# Changing a minibinder against a DUF2158 protein

The target is a DUF2158 domain-containing protein from Paracoccaceae.

Target sequence: MSNATGISVGDVVRLKSGGPAMTVESVISGDVVTCIWFSEERKFNTFFVTSTLTTATAEAVDDKDKRTMP

Starting binder, the first parent sequence: SNPIAEKLKKIMKRLKKKFIERGIDSEEDLELFEKLKDAVIIIAEQDPDVDVEQLLMGIALNYPKEKRKEVLEAIREELEQ

Co-folded model of the target and the binder:
Amino acid sequence: MSNATGISVGDVVRLKSGGPAMTVESVISGDVVTCIWFSEERKFNTFFVTSTLTTATAEAVDDKDKRTMP
Amino acid sequence: SNPIAEKLKKIMKRLKKKFIERGIDSEEDLELFEKLKDAVIIIAEQDPDVDVEQLLMGIALNYPKEKRKEVLEAIREELEQ
């Protein structure tokens, strides 16, 4: 069975409300993942409830979104 | 039981009240809050050395940027107690 949203380690996601693309680092539970993203060559990570996330296509990501945080 | 996880249960109960008082109280906001409560407790139970402040700051990033000022203020009030 997939997790609650079908999100897996290595998937590219972003906040539904807008923000940079992030990579899923680990799955903590069916509803919670940790994600990483980079800003100014620094790695950031924290946990997200998957209902706040949507999948993102890495190839077309971010020309319009220059935020440093999700 | 894990003391940090028990501390977080109490913190999250107070924090929910602060969010509601600050208008972060739609059905969607409260559903997200309950998932975040469960998440931080799971993380703390898996890592008894986890930094409570770091977990609470992660909560703010789960809210839309328009709500983050009020969320952060509620978190800071809780951390300053």

All structures and binding outcomes here are computed predictions, not experimental measurements.

## K35V/R68M

How is K35V/R68M expected to bind relative to the parent sequence?

Prediction: Likely far worse, and the variant is dropped. Binder position 35, in helix 2, still meets target Val49 as valine. In helix 4, Met68 loses the hydrogen bond from Arg68 to the backbone of target Pro70. Either change could be responsible.

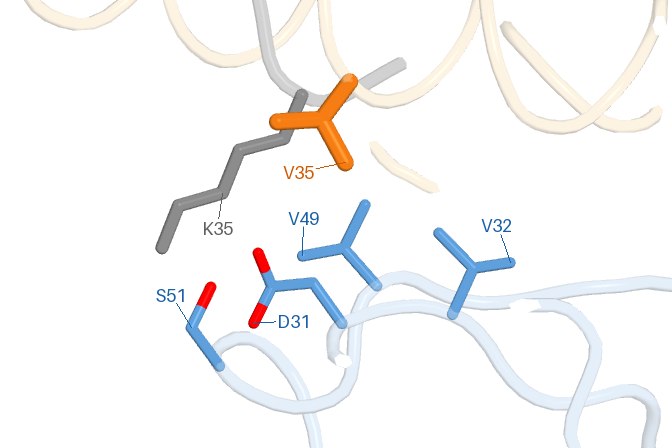
K35V, with the old side chain gray, the new one orange, and target Asp31, Val32, Val49 and Ser51 blue. The close-ups each come from a single predicted structure, whose polar contacts are dashed; some don't hold up in repeat predictions, and the text doesn't count them.

## E31K/D47N/G58S

With E31K/D47N/G58S, is binding tightened or loosened?

Prediction: Greatly loosened, by the look of it, so the parent sequence stays. Binder positions 31 and 47 make no lasting target contact before or after. Gly58 in helix 3 only grazes target Thr46 and Phe47, whereas Ser58 hydrogen-bonds to the first and rests against the second. These added contacts do not explain the loss.

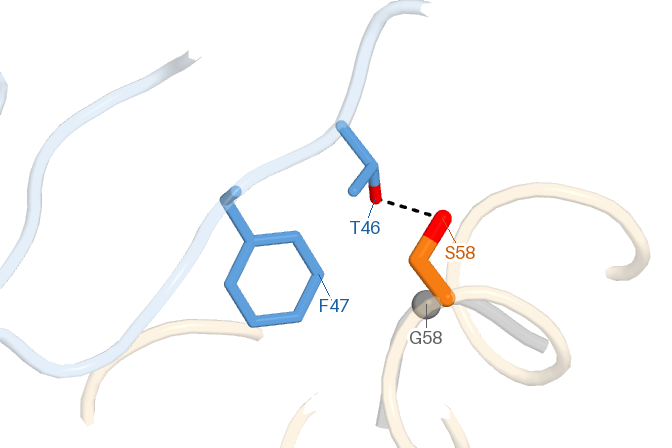
G58S beside target Thr46 and Phe47.

## R68Y

Is the R68Y variant a worse binder than the parent sequence?

Prediction: No, it binds about the same, and Arg68 stays. Tyr68 trades the bond to target Pro70 for packing and a hydrogen bond with target Arg67, while binder Leu72 reaches Pro70. The new contacts may offset the lost one.

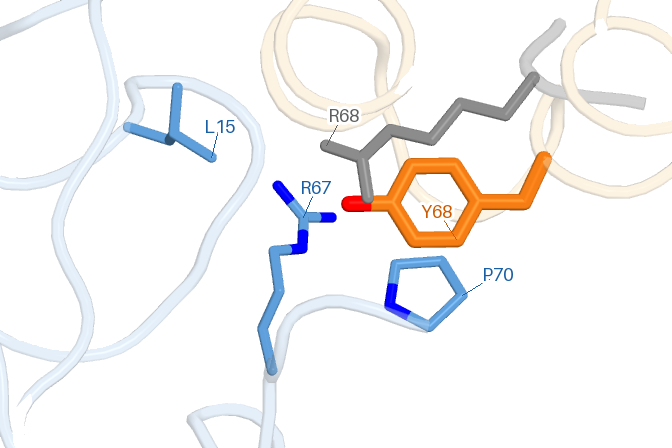
R68Y with target Leu15, Arg67 and Pro70.

## I43P

Does I43P strengthen or weaken the complex?

Prediction: It weakens it greatly and is discarded. Binder Ile43, in helix 2, lies against target Ile28 and Phe47, and proline loses both hydrophobic contacts. Lacking a backbone amide hydrogen, proline may also distort the helix.

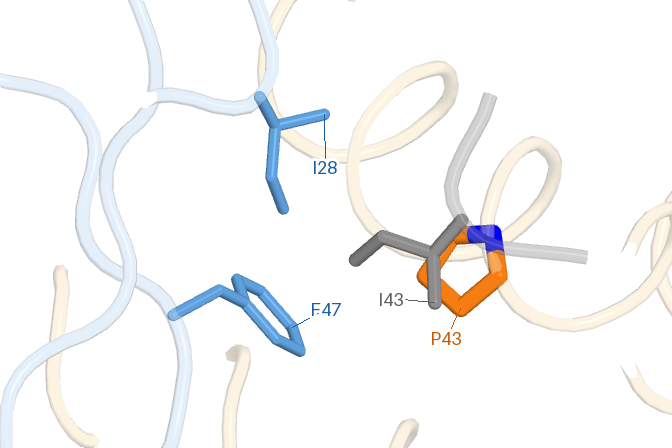
I43P near target Ile28 and Phe47.

## L36F/I43F/K65M

What is the expected effect of L36F/I43F/K65M on binding?

Prediction: Likely severely impaired, so none is kept. In the parent sequence, Leu36 touches target Val49, Ile43 touches target Ile28 and Phe47, and Lys65 sits by target Arg67. Two aromatic rings might crowd helix 2, but the variant cannot be placed reliably on the target, so its contacts are unknown.

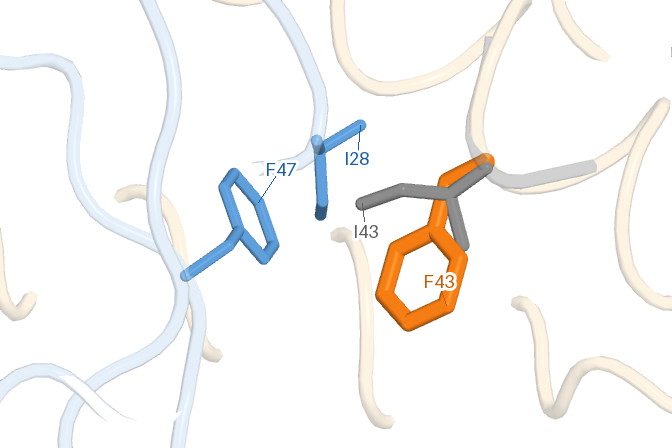
I43F laid onto the parent's pose, with target Ile28 and Phe47.

## K16R

With K16R, does binding tighten or loosen?

Prediction: Seemingly neither, and Lys16 stays. This helix 1 position of the binder keeps its positive charge, and neither side chain engages the target.

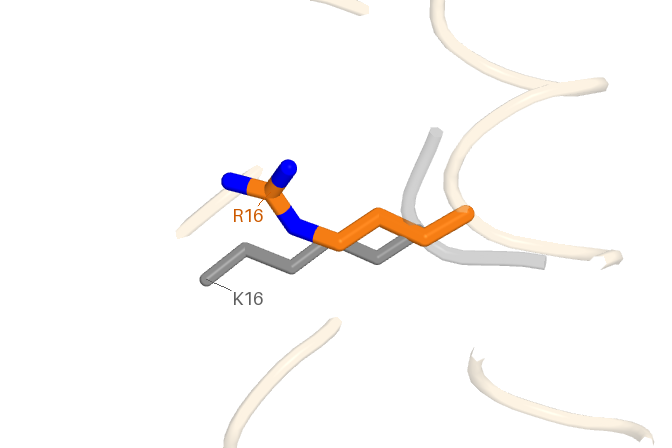
K16R, with no target residue close enough to draw.

## L55E/L61W

Does L55E/L61W make a worse binder than the parent sequence?

Prediction: Yes, it binds worse and is set aside. In helix 3, binder Leu55 packs against target Phe47, which Glu55 hardly reaches. Trp61 keeps the leucine's contacts with target Thr46 and Phe48 and adds Trp37 and Met69. The cost could come from a charge beside Phe47, bulk at position 61, or both.

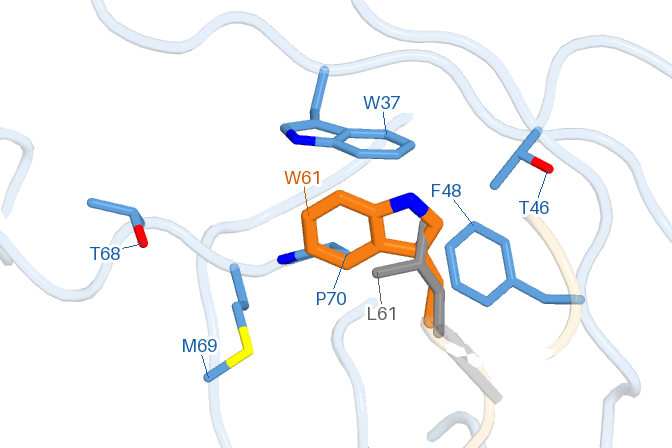
L61W among target Trp37, Thr46, Phe48 and Met69.

## A39F/L55V/G58K

Is the complex strengthened or weakened by A39F/L55V/G58K?

Prediction: Much weakened, and the parent sequence stands. Binder Phe39 adds target Ile28 to the alanine's contacts with Val32 and Phe47. Lys58 presses on target Thr46 and Phe47, while the shorter Val55 nearly loses Phe47. Large residues replacing small ones may disturb the fit, though no change is isolated.

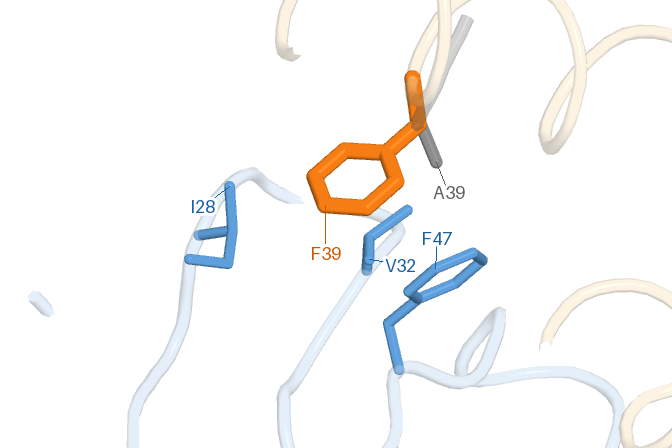
A39F with target Ile28, Val32 and Phe47.

## L8Y/K37E/K65R

How is binding expected to compare with the parent sequence after L8Y/K37E/K65R?

Prediction: Likely improved, and this variant becomes the parent sequence. Binder positions 8 and 37 remain out of contact. Arg65 in helix 4, like lysine, lies against the similarly charged target Arg67, but adds hydrogen bonds to the target backbone at Met69 and Pro70. Arginine's several donors suit backbone oxygens, a plausible source of the gain, although the other changes may contribute.

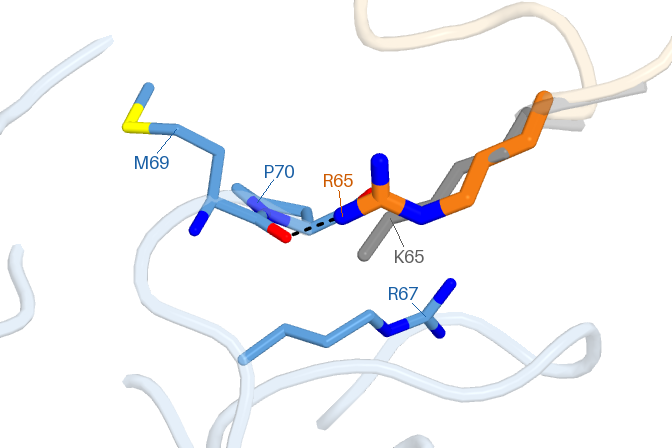
K65R beside target Arg67, Met69 and Pro70.

## N62Q/R65W

With N62Q/R65W, is binding tightened or loosened?

Prediction: Loosened, it appears, so neither is kept. In helix 3, binder Gln62 preserves the asparagine's hydrogen bonds to the backbone of target Phe47 and Val49 and adds one to Thr52. Trp65 gives up the arginine's contacts and only brushes target Ser17, and binder Arg68 loses its bond to Pro70. Those helix 4 losses may outweigh the added bond.

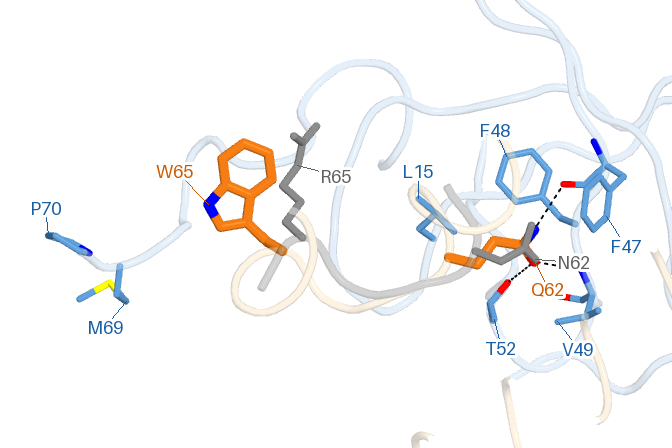
N62Q/R65W with target Phe47, Phe48, Val49, Thr52, Met69 and Pro70.

## Y8L/L55I

Is the binder worse after Y8L/L55I than the parent sequence is?

Prediction: No, it binds better and becomes the parent sequence. Binder position 8 returns to leucine, still off the interface. Ile55 keeps the contact with target Phe47, a ring that gains binder Ile59 as a partner and loses Ala39. Isoleucine's branching may fit better here, but its effect cannot be separated from the reversion.

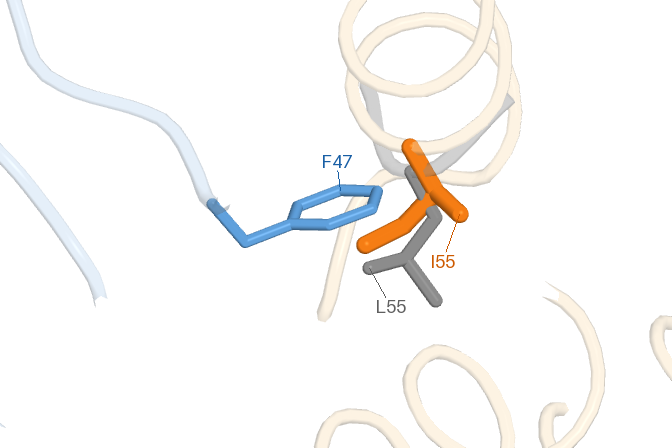
L55I beside target Phe47.

## L61A

Does L61A strengthen or weaken the complex?

Prediction: It strengthens it and is carried forward. In the current parent, binder Leu61 touches target Trp37 and Phe48, whereas Ala61 touches Phe48 and Pro70. Binder Ala60 gains contact with target Met69 and Pro64 with target Ser17, and Lys35 hydrogen-bonds to target Ser51, though some packing on target Ile28 and Phe47 is lost. The smaller side chain may let the binder settle more favorably.

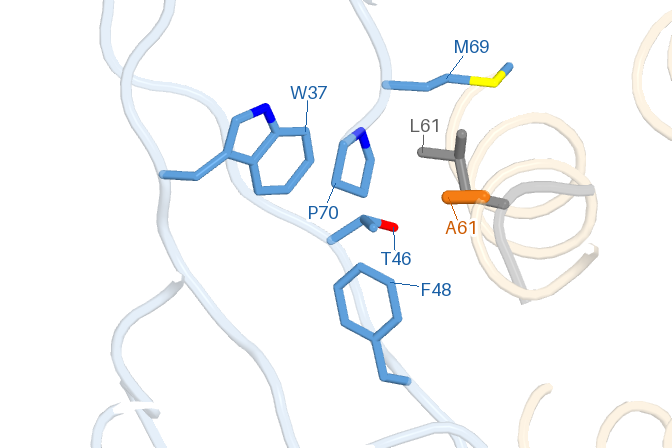
L61A among target Trp37, Phe48, Met69 and Pro70.

## Q46S

What binding outcome is expected from Q46S?

Prediction: Likely comparable to the parent sequence, which is retained. Binder Gln46 in helix 2 only skims target Ile28, so little seems lost when serine falls out of reach.

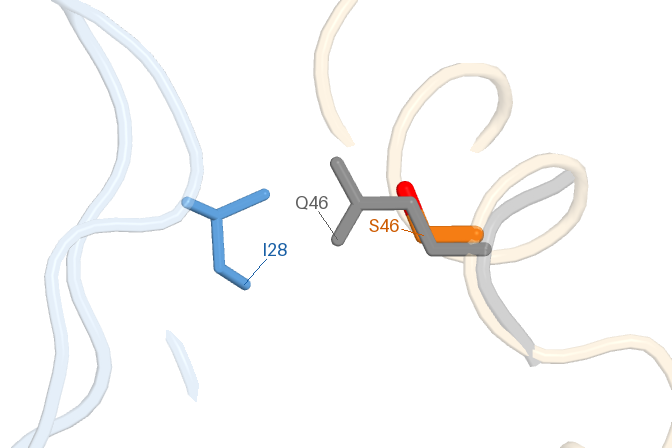
Q46S near target Ile28.

## N62H

With N62H, is the hold on the target tighter or looser?

Prediction: Far looser, by the look of it, so Asn62 stays. The binder's asparagine hydrogen-bonds to the target strand's backbone at Phe47 and Val49. Histidine still meets Phe48 but keeps only the Val49 bond, and helix 2 contacts rearrange. Its ring probably cannot reproduce the geometry of an amide's paired donor and acceptor.

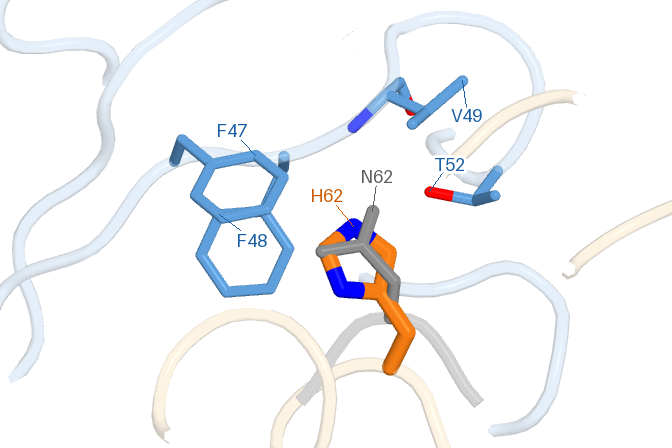
N62H with target Phe47, Phe48, Val49 and Thr52.

## L32N

Is the L32N variant a worse binder than the parent sequence?

Prediction: Yes, it binds far worse and is dropped. Binder Leu32 in helix 2 rests on target Thr52, while asparagine makes only glancing contact with Thr52 and Val49. Binder Ala60 also loses target Met69. This spot seems to need nonpolar packing that an amide cannot supply.

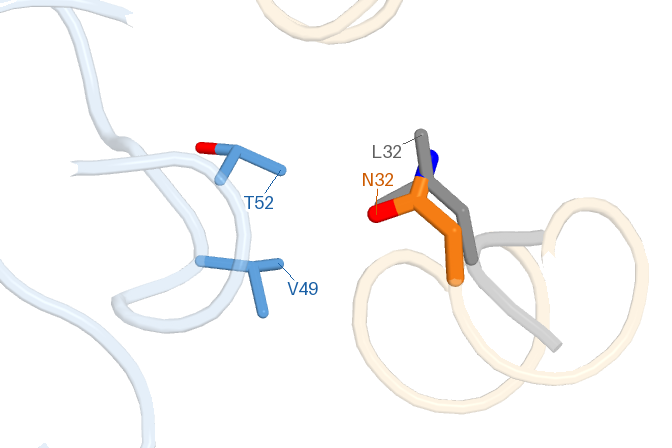
L32N near target Val49 and Thr52.

## A61R/R65Q

Does A61R/R65Q make the complex stronger or weaker?

Prediction: Weaker, and neither change is kept. Binder Arg61 adds contacts with target Trp37 and Thr46 and a hydrogen bond to the Pro70 backbone. However, Gln65 loses the salt bridge that Arg65 makes with target Asp63 in this parent, and binder Arg68 lets go of Met69 and Pro70. Bulk at 61 and the lost charge pair are both plausible causes.

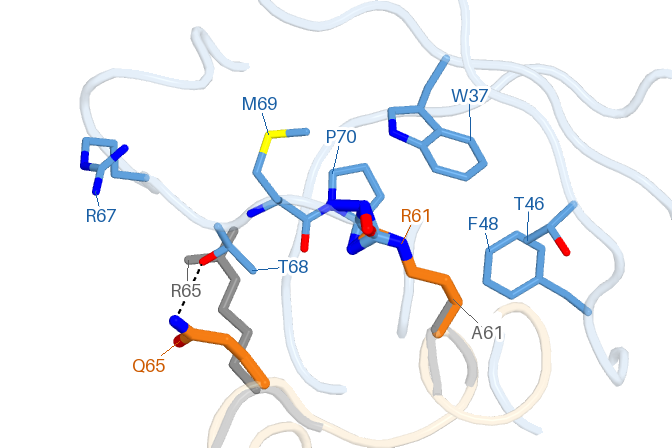
A61R/R65Q with target Trp37, Thr46, Phe48, Met69 and Pro70.

## A60G

How is A60G expected to bind relative to the parent sequence?

Prediction: Likely about the same, and Ala60 stays. Glycine at this helix 3 position of the binder nearly loses contact with target Met69, suggesting that the alanine's methyl group contributes little.

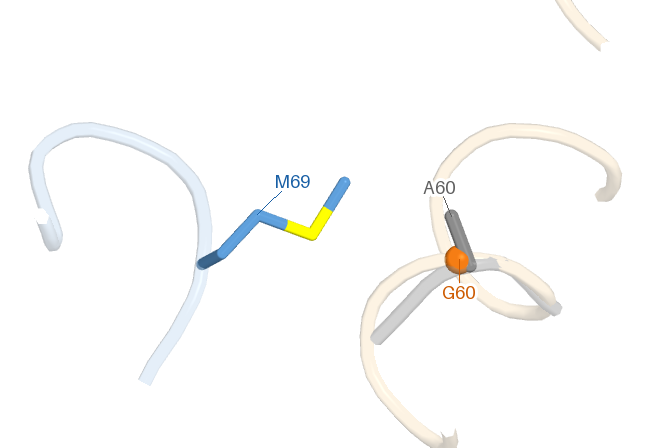
A60G beside target Met69.

## What does this target want from a binder?

The best design carries K37E/L55I/L61A/K65R and is predicted to bind far better than the start, with a confidently modelled interface.

Final sequence: SNPIAEKLKKIMKRLKKKFIERGIDSEEDLELFEKLEDAVIIIAEQDPDVDVEQILMGIAANYPREKRKEVLEAIREELEQ

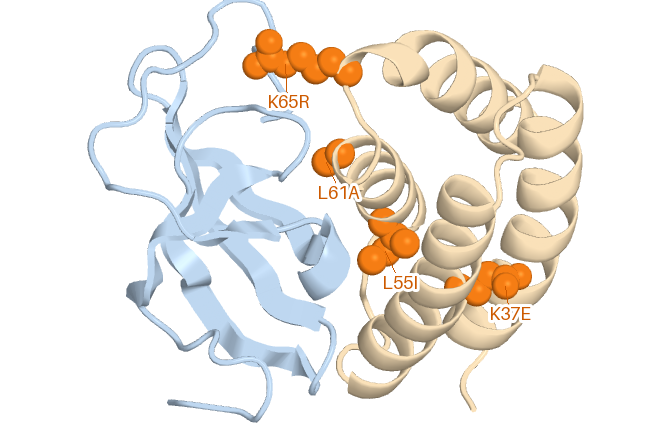
The final complex, with the target pale blue, the binder pale orange and side chains that differ from the start as orange spheres.

The predictions favor aliphatic side chains against the target's strands and the residues beside them: binder Val40, Ile43 and Ile55 around target Phe47, Leu36 on Val49, and Leu32 on Thr52. They also favor the amide of binder Asn62, bonded to the target backbone at Phe47 and Val49, and a small alanine next to it at 61. Binder Arg65 and Arg68 engage the target's C-terminal loop at Asp63, Met69 and Pro70, though tyrosine does about as well at 68.

The changes most clearly disfavored in the binder are proline at 43, histidine at 62 and asparagine at 32. Combined changes also hint against bulk at 39, 58 and 61, a charged or shorter residue at 55, and giving up arginine at 65. Added contacts alone are a poor guide here, since several variants gain them yet are predicted to bind worse.